Researcher: How does a small helical binder cover a site where aromatic and aliphatic side chains lie among charged ones? The target is an RQC-minor-1 family DNA-binding protein from Bacillales.

Target sequence: MKKRIKPLPDPELRAILRAADDIIAEDGRTLLSKILKGSKERKLLELGLDRNPSYGYYKDLTLEQIMDKVDHMIRTGFLETELNGKLPTIIFTPRGWAIERERRAEEFVQEWDRWLENNVTPLNMEYLKERNRGMIFLFSAVEVKSKSMKPMRELKNIEGERFVRKGPNY

Starting minibinder: SLRHELKRFVVLITMEFIQEPLDIARVGVREFIEEFVSKEDIPLLKSVFEPFVTASMANIKDGKEKKEYQEFFDVVRDVINDLQ

Modelled complex:
Amino acid sequence: MKKRIKPLPDPELRAILRAADDIIAEDGRTLLSKILKGSKERKLLELGLDRNPSYGYYKDLTLEQIMDKVDHMIRTGFLETELNGKLPTIIFTPRGWAIERERRAEEFVQEWDRWLENNVTPLNMEYLKERNRGMIFLFSAVEVKSKSMKPMRELKNIEGERFVRKGPNY
Amino acid sequence: SLRHELKRFVVLITMEFIQEPLDIARVGVREFIEEFVSKEDIPLLKSVFEPFVTASMANIKDGKEKKEYQEFFDVVRDVINDLQ
């Protein structure tokens, strides 16, 4: 029996998930690695990906080393590739999304509290409007609903299930 | 605190269900609230939910988007009210 390999340290795991969040179901490992590298490639800049909080997190690593980190995230079950046509794209597993959504929720509550205190920093709802994050869980909600709905704070170590996005603009 | 946890809960159910068809969202939101929020805490949940709606809607300028958000929040409100 093959034992599970160890996840990346929490700071790295969180940084990669945050970078992936902006390209979920839209692009693959190479673009994800370039965000983490801090690449100034035209496509990346035109998409505004240099504004991702994890942009340049691995600026001191080679692209090959960064790709190894991304592949490790896939092997440890936080990210997955989806084949939809010719090019594979990055998607969250349930395990990876659970971590990222909890962080986003905490950030939203902090933004919400700042809005109440200062009345000058509007709550950023653009993240909540994006279809990419929700559609992965929508497809599987009926068949894994009770499992994924069980304690939201206790989703650690839940074995990920593959979620397939429906439609062309996920 | 319980209030902080309910704030997080409201954000999480919005992330999970706002892009769903309204009939699916209604069922899913109800199941989440019944699973994670005790009946005695429903009034506090409502007190957290309404300011969240206000803050969320303040940034929506597109009329079609605003209507879609409002429809979702109306579904959530209906569920909360049914559970009180």

Modeller: It has to bury nonpolar surface without stranding charges away from water or a partner. All structures and binding changes here are computed by a model, not measured. Residues numbered up to 84 are the binder's, and higher ones are the target's.

Researcher: What does E16V do in the binder's first helix?

Modeller: It is predicted to weaken binding greatly. E16 only grazes the target's F137 and L138, and the variant has no reliable pose, so the contacts do not explain so large a loss.

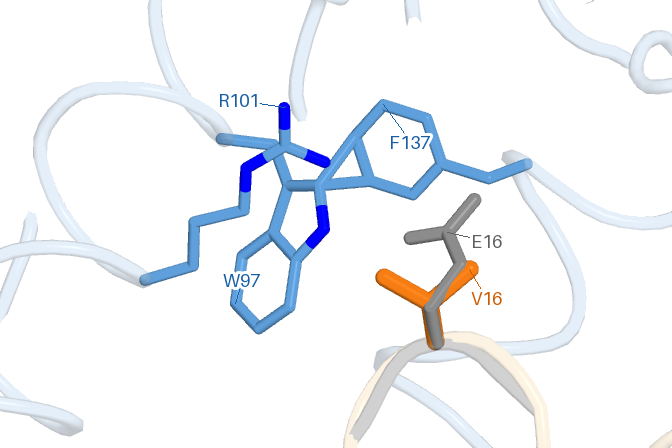
E16V overlaid on the earlier pose near W97, R101 and F137, with the old side chain gray, the new one orange and target residues blue. Each close-up shows one of several predicted models, with close polar atoms joined by dashes; the text counts only contacts that most of the models share.

Researcher: And K7W, on the same helix?

Modeller: That variant is a poorer predicted binder. K7 lies against the target's V109 and W112 and forms a salt bridge with D113. Tryptophan adds bulk and removes the charge, plausibly spoiling that fit, though its placement is uncertain.

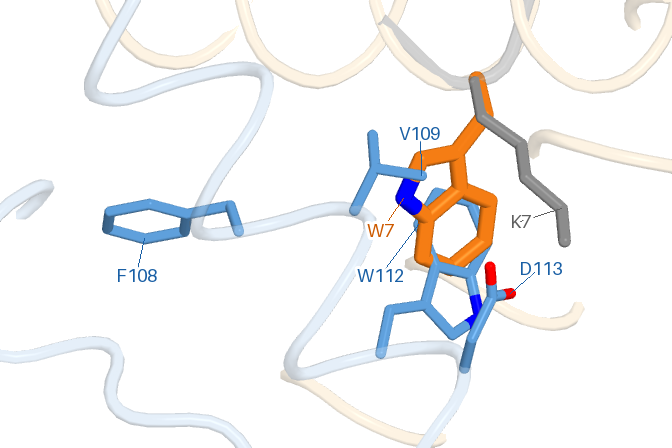
K7W overlaid on the earlier pose, beside target V109, W112 and D113.

Researcher: What about M15T with F52Y?

Modeller: The pair is predicted to be harmful. M15 reaches from helix 1 to target residues including F108, Y127 and L128, while F52 in helix 3 meets W112 and L123. Both replacements add polarity at largely nonpolar contacts, but no dependable pose emerges and neither can be blamed alone.

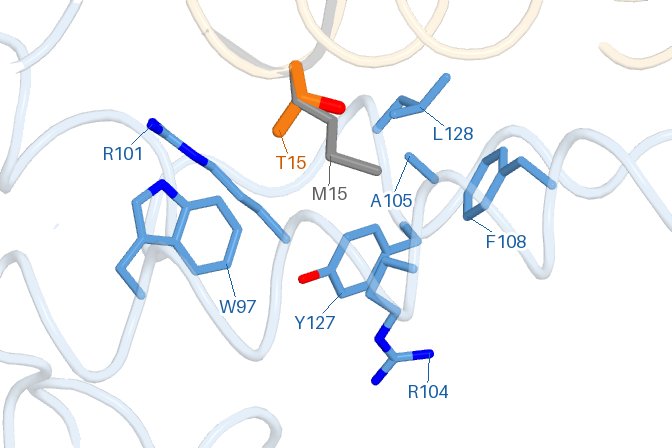
M15T overlaid on the earlier pose, among target R101, F108, Y127 and L128.

Researcher: How does A55M fare in helix 3?

Modeller: It is predicted to be tolerated, without gain. Alanine touches the target's W115 and L123. In a shifted pose, methionine touches W115 and L116, apparently trading one contact for another.

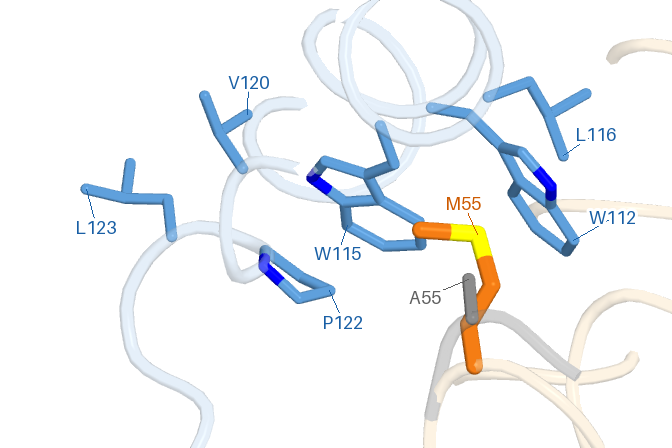
A55M with target W115, L116 and L123.

Researcher: And L12Y together with Q19M?

Modeller: This variant is less likely to bind, by the model. L12 in helix 1 rests on the target's R101 and A105, and Q19 in the following loop hydrogen-bonds to the K129 backbone. Crowding by tyrosine or loss of that bond could matter, but the variant cannot be placed with confidence.

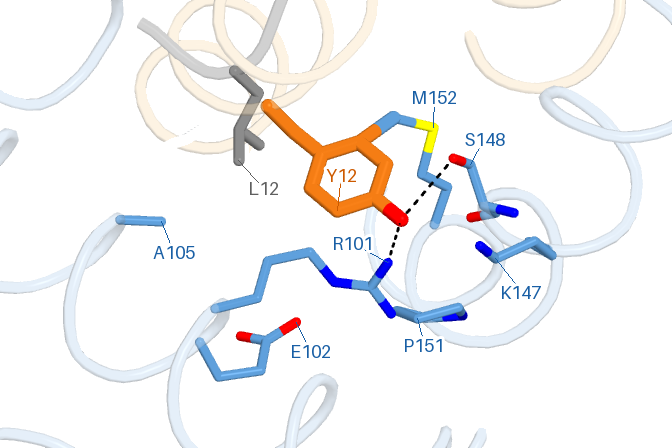
L12Y with target R101, E102 and A105.

Researcher: What does A55I do?

Modeller: It is predicted to strengthen binding, and replaces the starting design as the running best. Isoleucine keeps the target's W115 and L123 and adds W112 and L116 as the pose shifts. Since methionine brings no gain, the branched shape probably matters more than size alone.

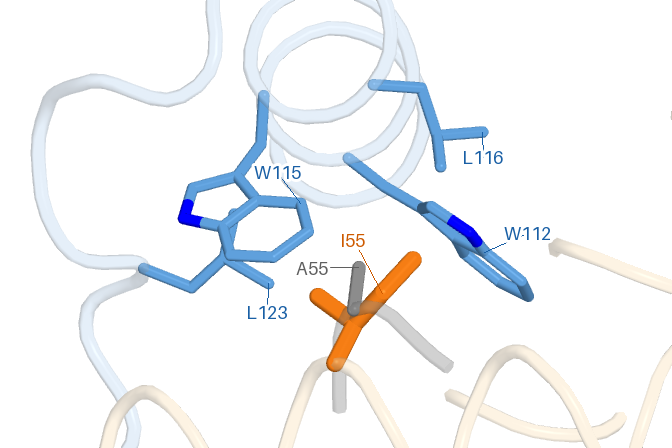
A55I with target W112, W115, L116 and L123.

Researcher: On that background, what about Q19N with Y69F?

Modeller: Together they are predicted to be harmless, and the running best stands. N19 retains the bond to the target's K129 backbone and adds one to its side chain. In helix 4, F69 loses tyrosine's bond to the M125 backbone but gains contact with L128. These changes may offset each other.

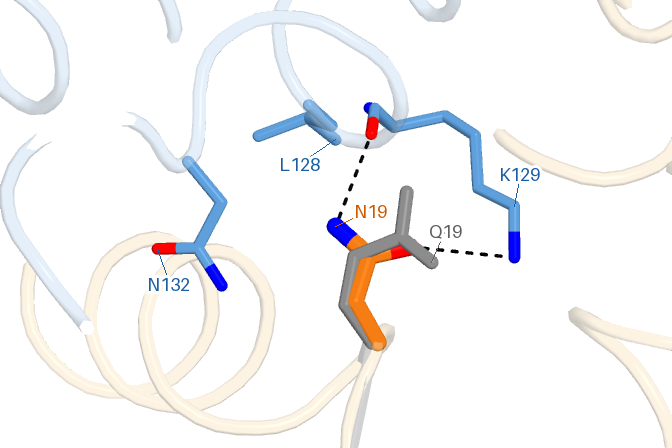
Q19N near target L128 and K129, with the old binder overlaid on the new pose.

Researcher: And R8V in helix 1?

Modeller: Predicted binding is about unchanged, so this variant is set aside. R8 forms salt bridges with the target's E102 and E106, whereas valine simply touches E106. Those bridges may contribute little, as is common when water competes for the charges.

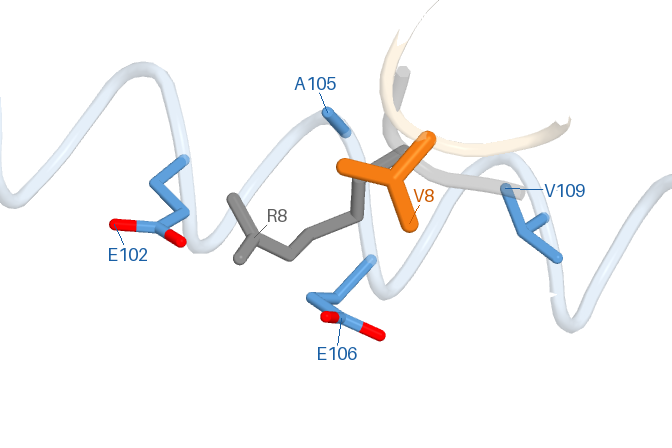
R8V with target E102, E106 and V109.

Researcher: What if R8V comes with P51Q?

Modeller: That is a better predicted binder, and both mutations are carried forward. P51 in helix 3 has no lasting target contact, but glutamine hydrogen-bonds to W112 and lies against it and L116. V8 hardly reaches the target in this shifted pose. Because R8V alone changes little, the gain points to P51Q, at least alongside valine.

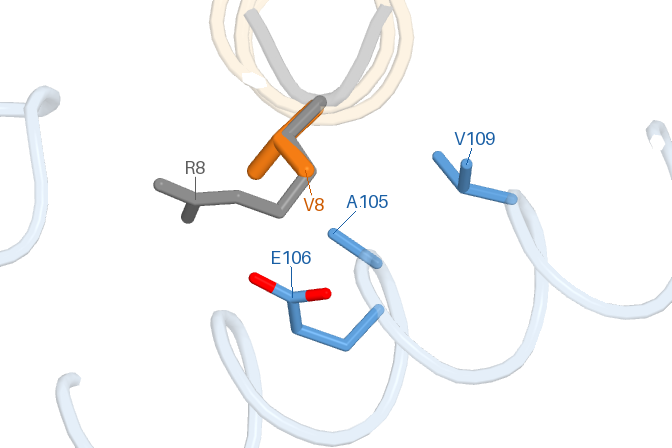
R8V near target A105, E106 and V109, with the old binder overlaid on the new pose.

Researcher: How about V8H with Q51I?

Modeller: The combination is predicted to be damaging. Histidine gains a hydrogen bond to the target's E102, while isoleucine still touches W112 but loses the bond to it and the L116 contact. That fits a useful role for Q51, although the two effects are not separated.

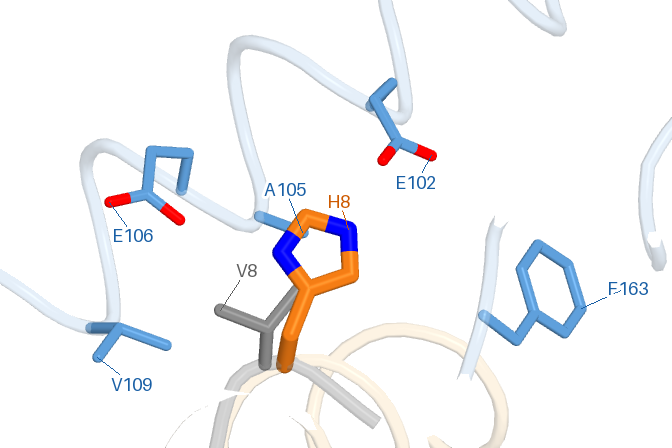
V8H with target E102, A105 and E106.

Researcher: What happens with F32A in helix 2?

Modeller: It is predicted to be advantageous and joins the running best. F32 has no steady target partner in the preceding design. With alanine the pose shifts, and the target's F139 meets the binder's A32, F9, L12 and I13, though the salt bridge from E35 to K156 goes. Removing the binder's ring seems to make room for the target's.

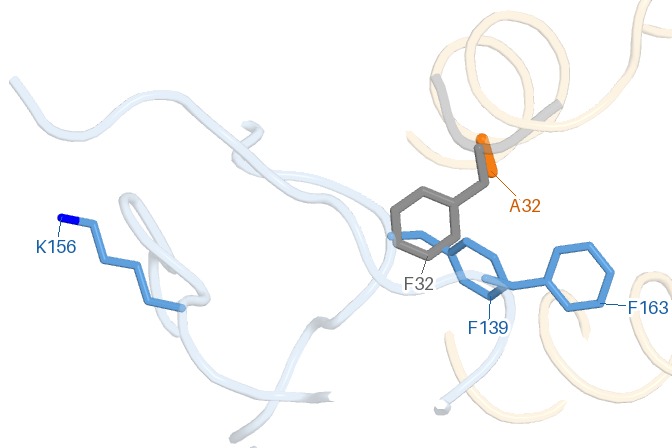
F32A with target F139, K156 and F163.

Researcher: And E16Q with F36N?

Modeller: They are predicted to weaken binding. E16 now forms a salt bridge with the target's R101 and hydrogen-bonds to the backbone of L138 and F139. Glutamine bonds to R101 but loses that backbone. In helix 2, F36 covers F139, F163 and V164, while asparagine reaches only F163. Either mutation could explain why helix 1 loses its packing around F139.

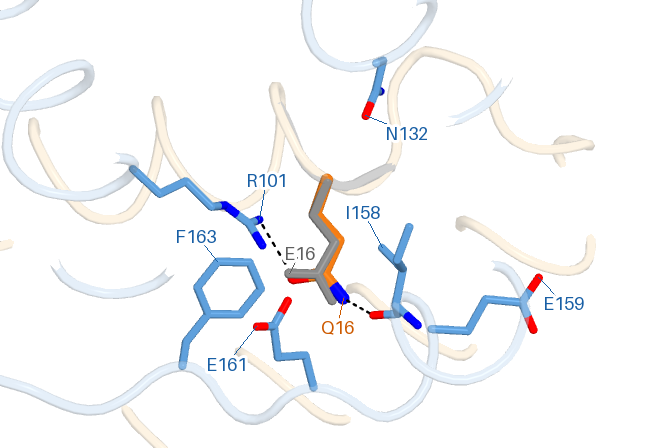
E16Q near target R101 and I158, with the old binder overlaid on the new pose.

Researcher: What does I13T do in helix 1?

Modeller: It gives a poorer predicted binder. I13 touches the target's F139, whereas threonine makes no consistent contact, and F9 and L12 also lose that ring. A smaller, more polar side chain probably makes a poor wall for this pocket.

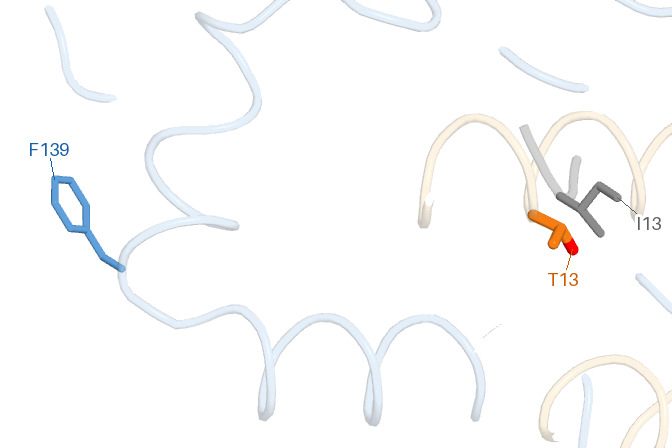
I13T with target F139.

Researcher: And E68D in helix 4?

Modeller: It is predicted to be neutral and is not kept. Both acids form a salt bridge with the target's K129, suggesting that this pairing accommodates either length.

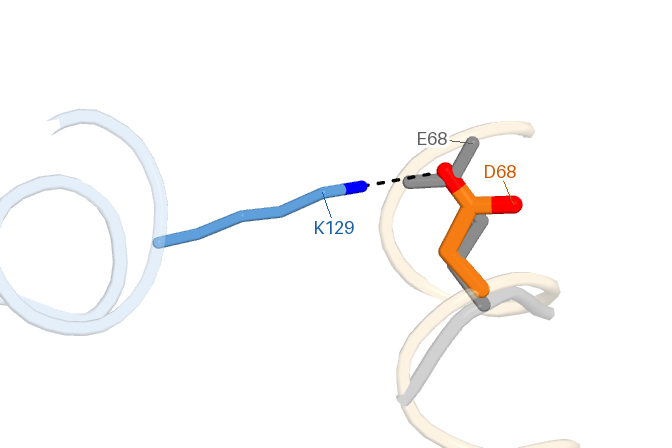
E68D with target K129.

Researcher: What about N59Y with E68W?

Modeller: By the model, that variant is far less likely to bind. In helix 3, tyrosine touches the target's P122 and M125 but forfeits N59's hydrogen bond to the L123 backbone. W68 gives up the K129 salt bridge while gaining contacts from R165 to P168. The pose shifts, and F9, L12 and I13 lose F139. The new contacts apparently cannot repay these losses, though each mutation's share is unknown.

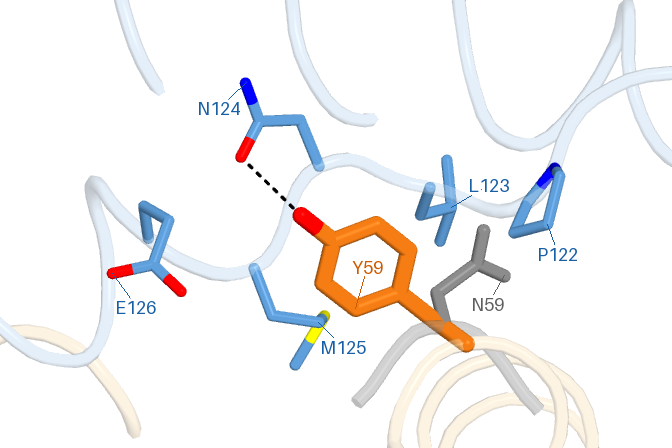
N59Y near target P122, L123 and M125, with the old binder overlaid on the new pose.

Researcher: And S56F in helix 3?

Modeller: It is predicted to be harmful. Phenylalanine keeps serine's contact with the target's M125 and adds L128, but the binder's A58, N59 and I60 lose packing against W115, L123 and M125, respectively. The ring may wedge its neighbours away.

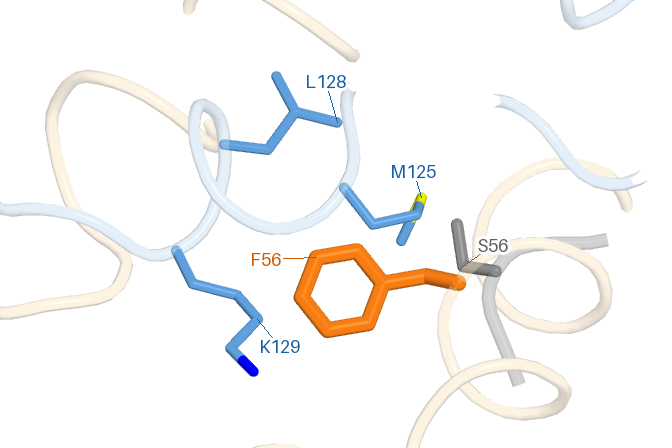
S56F with target M125, L128 and K129.

Researcher: Which design ranks highest overall?

Modeller: The one carrying R8V, F32A, P51Q and A55I. It is a far better predicted binder than the start, with a confidently modelled interface.

Its sequence is: SLRHELKVFVVLITMEFIQEPLDIARVGVREAIEEFVSKEDIPLLKSVFEQFVTISMANIKDGKEKKEYQEFFDVVRDVINDLQ

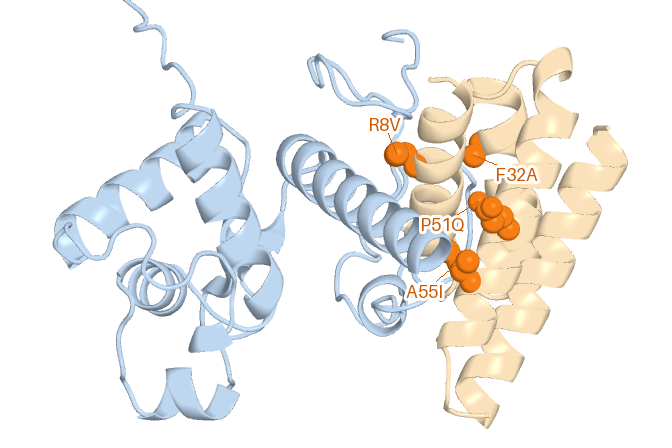
The final complex, with the target pale blue, the binder pale orange and side chains that differ from the start as orange spheres.

Researcher: So what does this target want from a binder?

Modeller: The predictions favor fitted nonpolar packing around two aromatic patches. At the target's W112 and W115, they favor branched I55 and hydrogen-bonding Q51, with K7 reaching D113. Around the target's F139, they favor a small residue at binder position 32, surrounded by hydrophobic F9, L12, I13 and F36.

They also favor keeping glutamate at 16 and, on the less direct evidence of paired mutations, methionine at 15, backbone-bonding amides at 19 and 59, and an acid at 68. Position 8 appears not to need a charge. They disfavor large rings at 7, 32 and 56, threonine at 13 and valine at 16. An added contact is unlikely to help predicted binding if it dislodges those around it.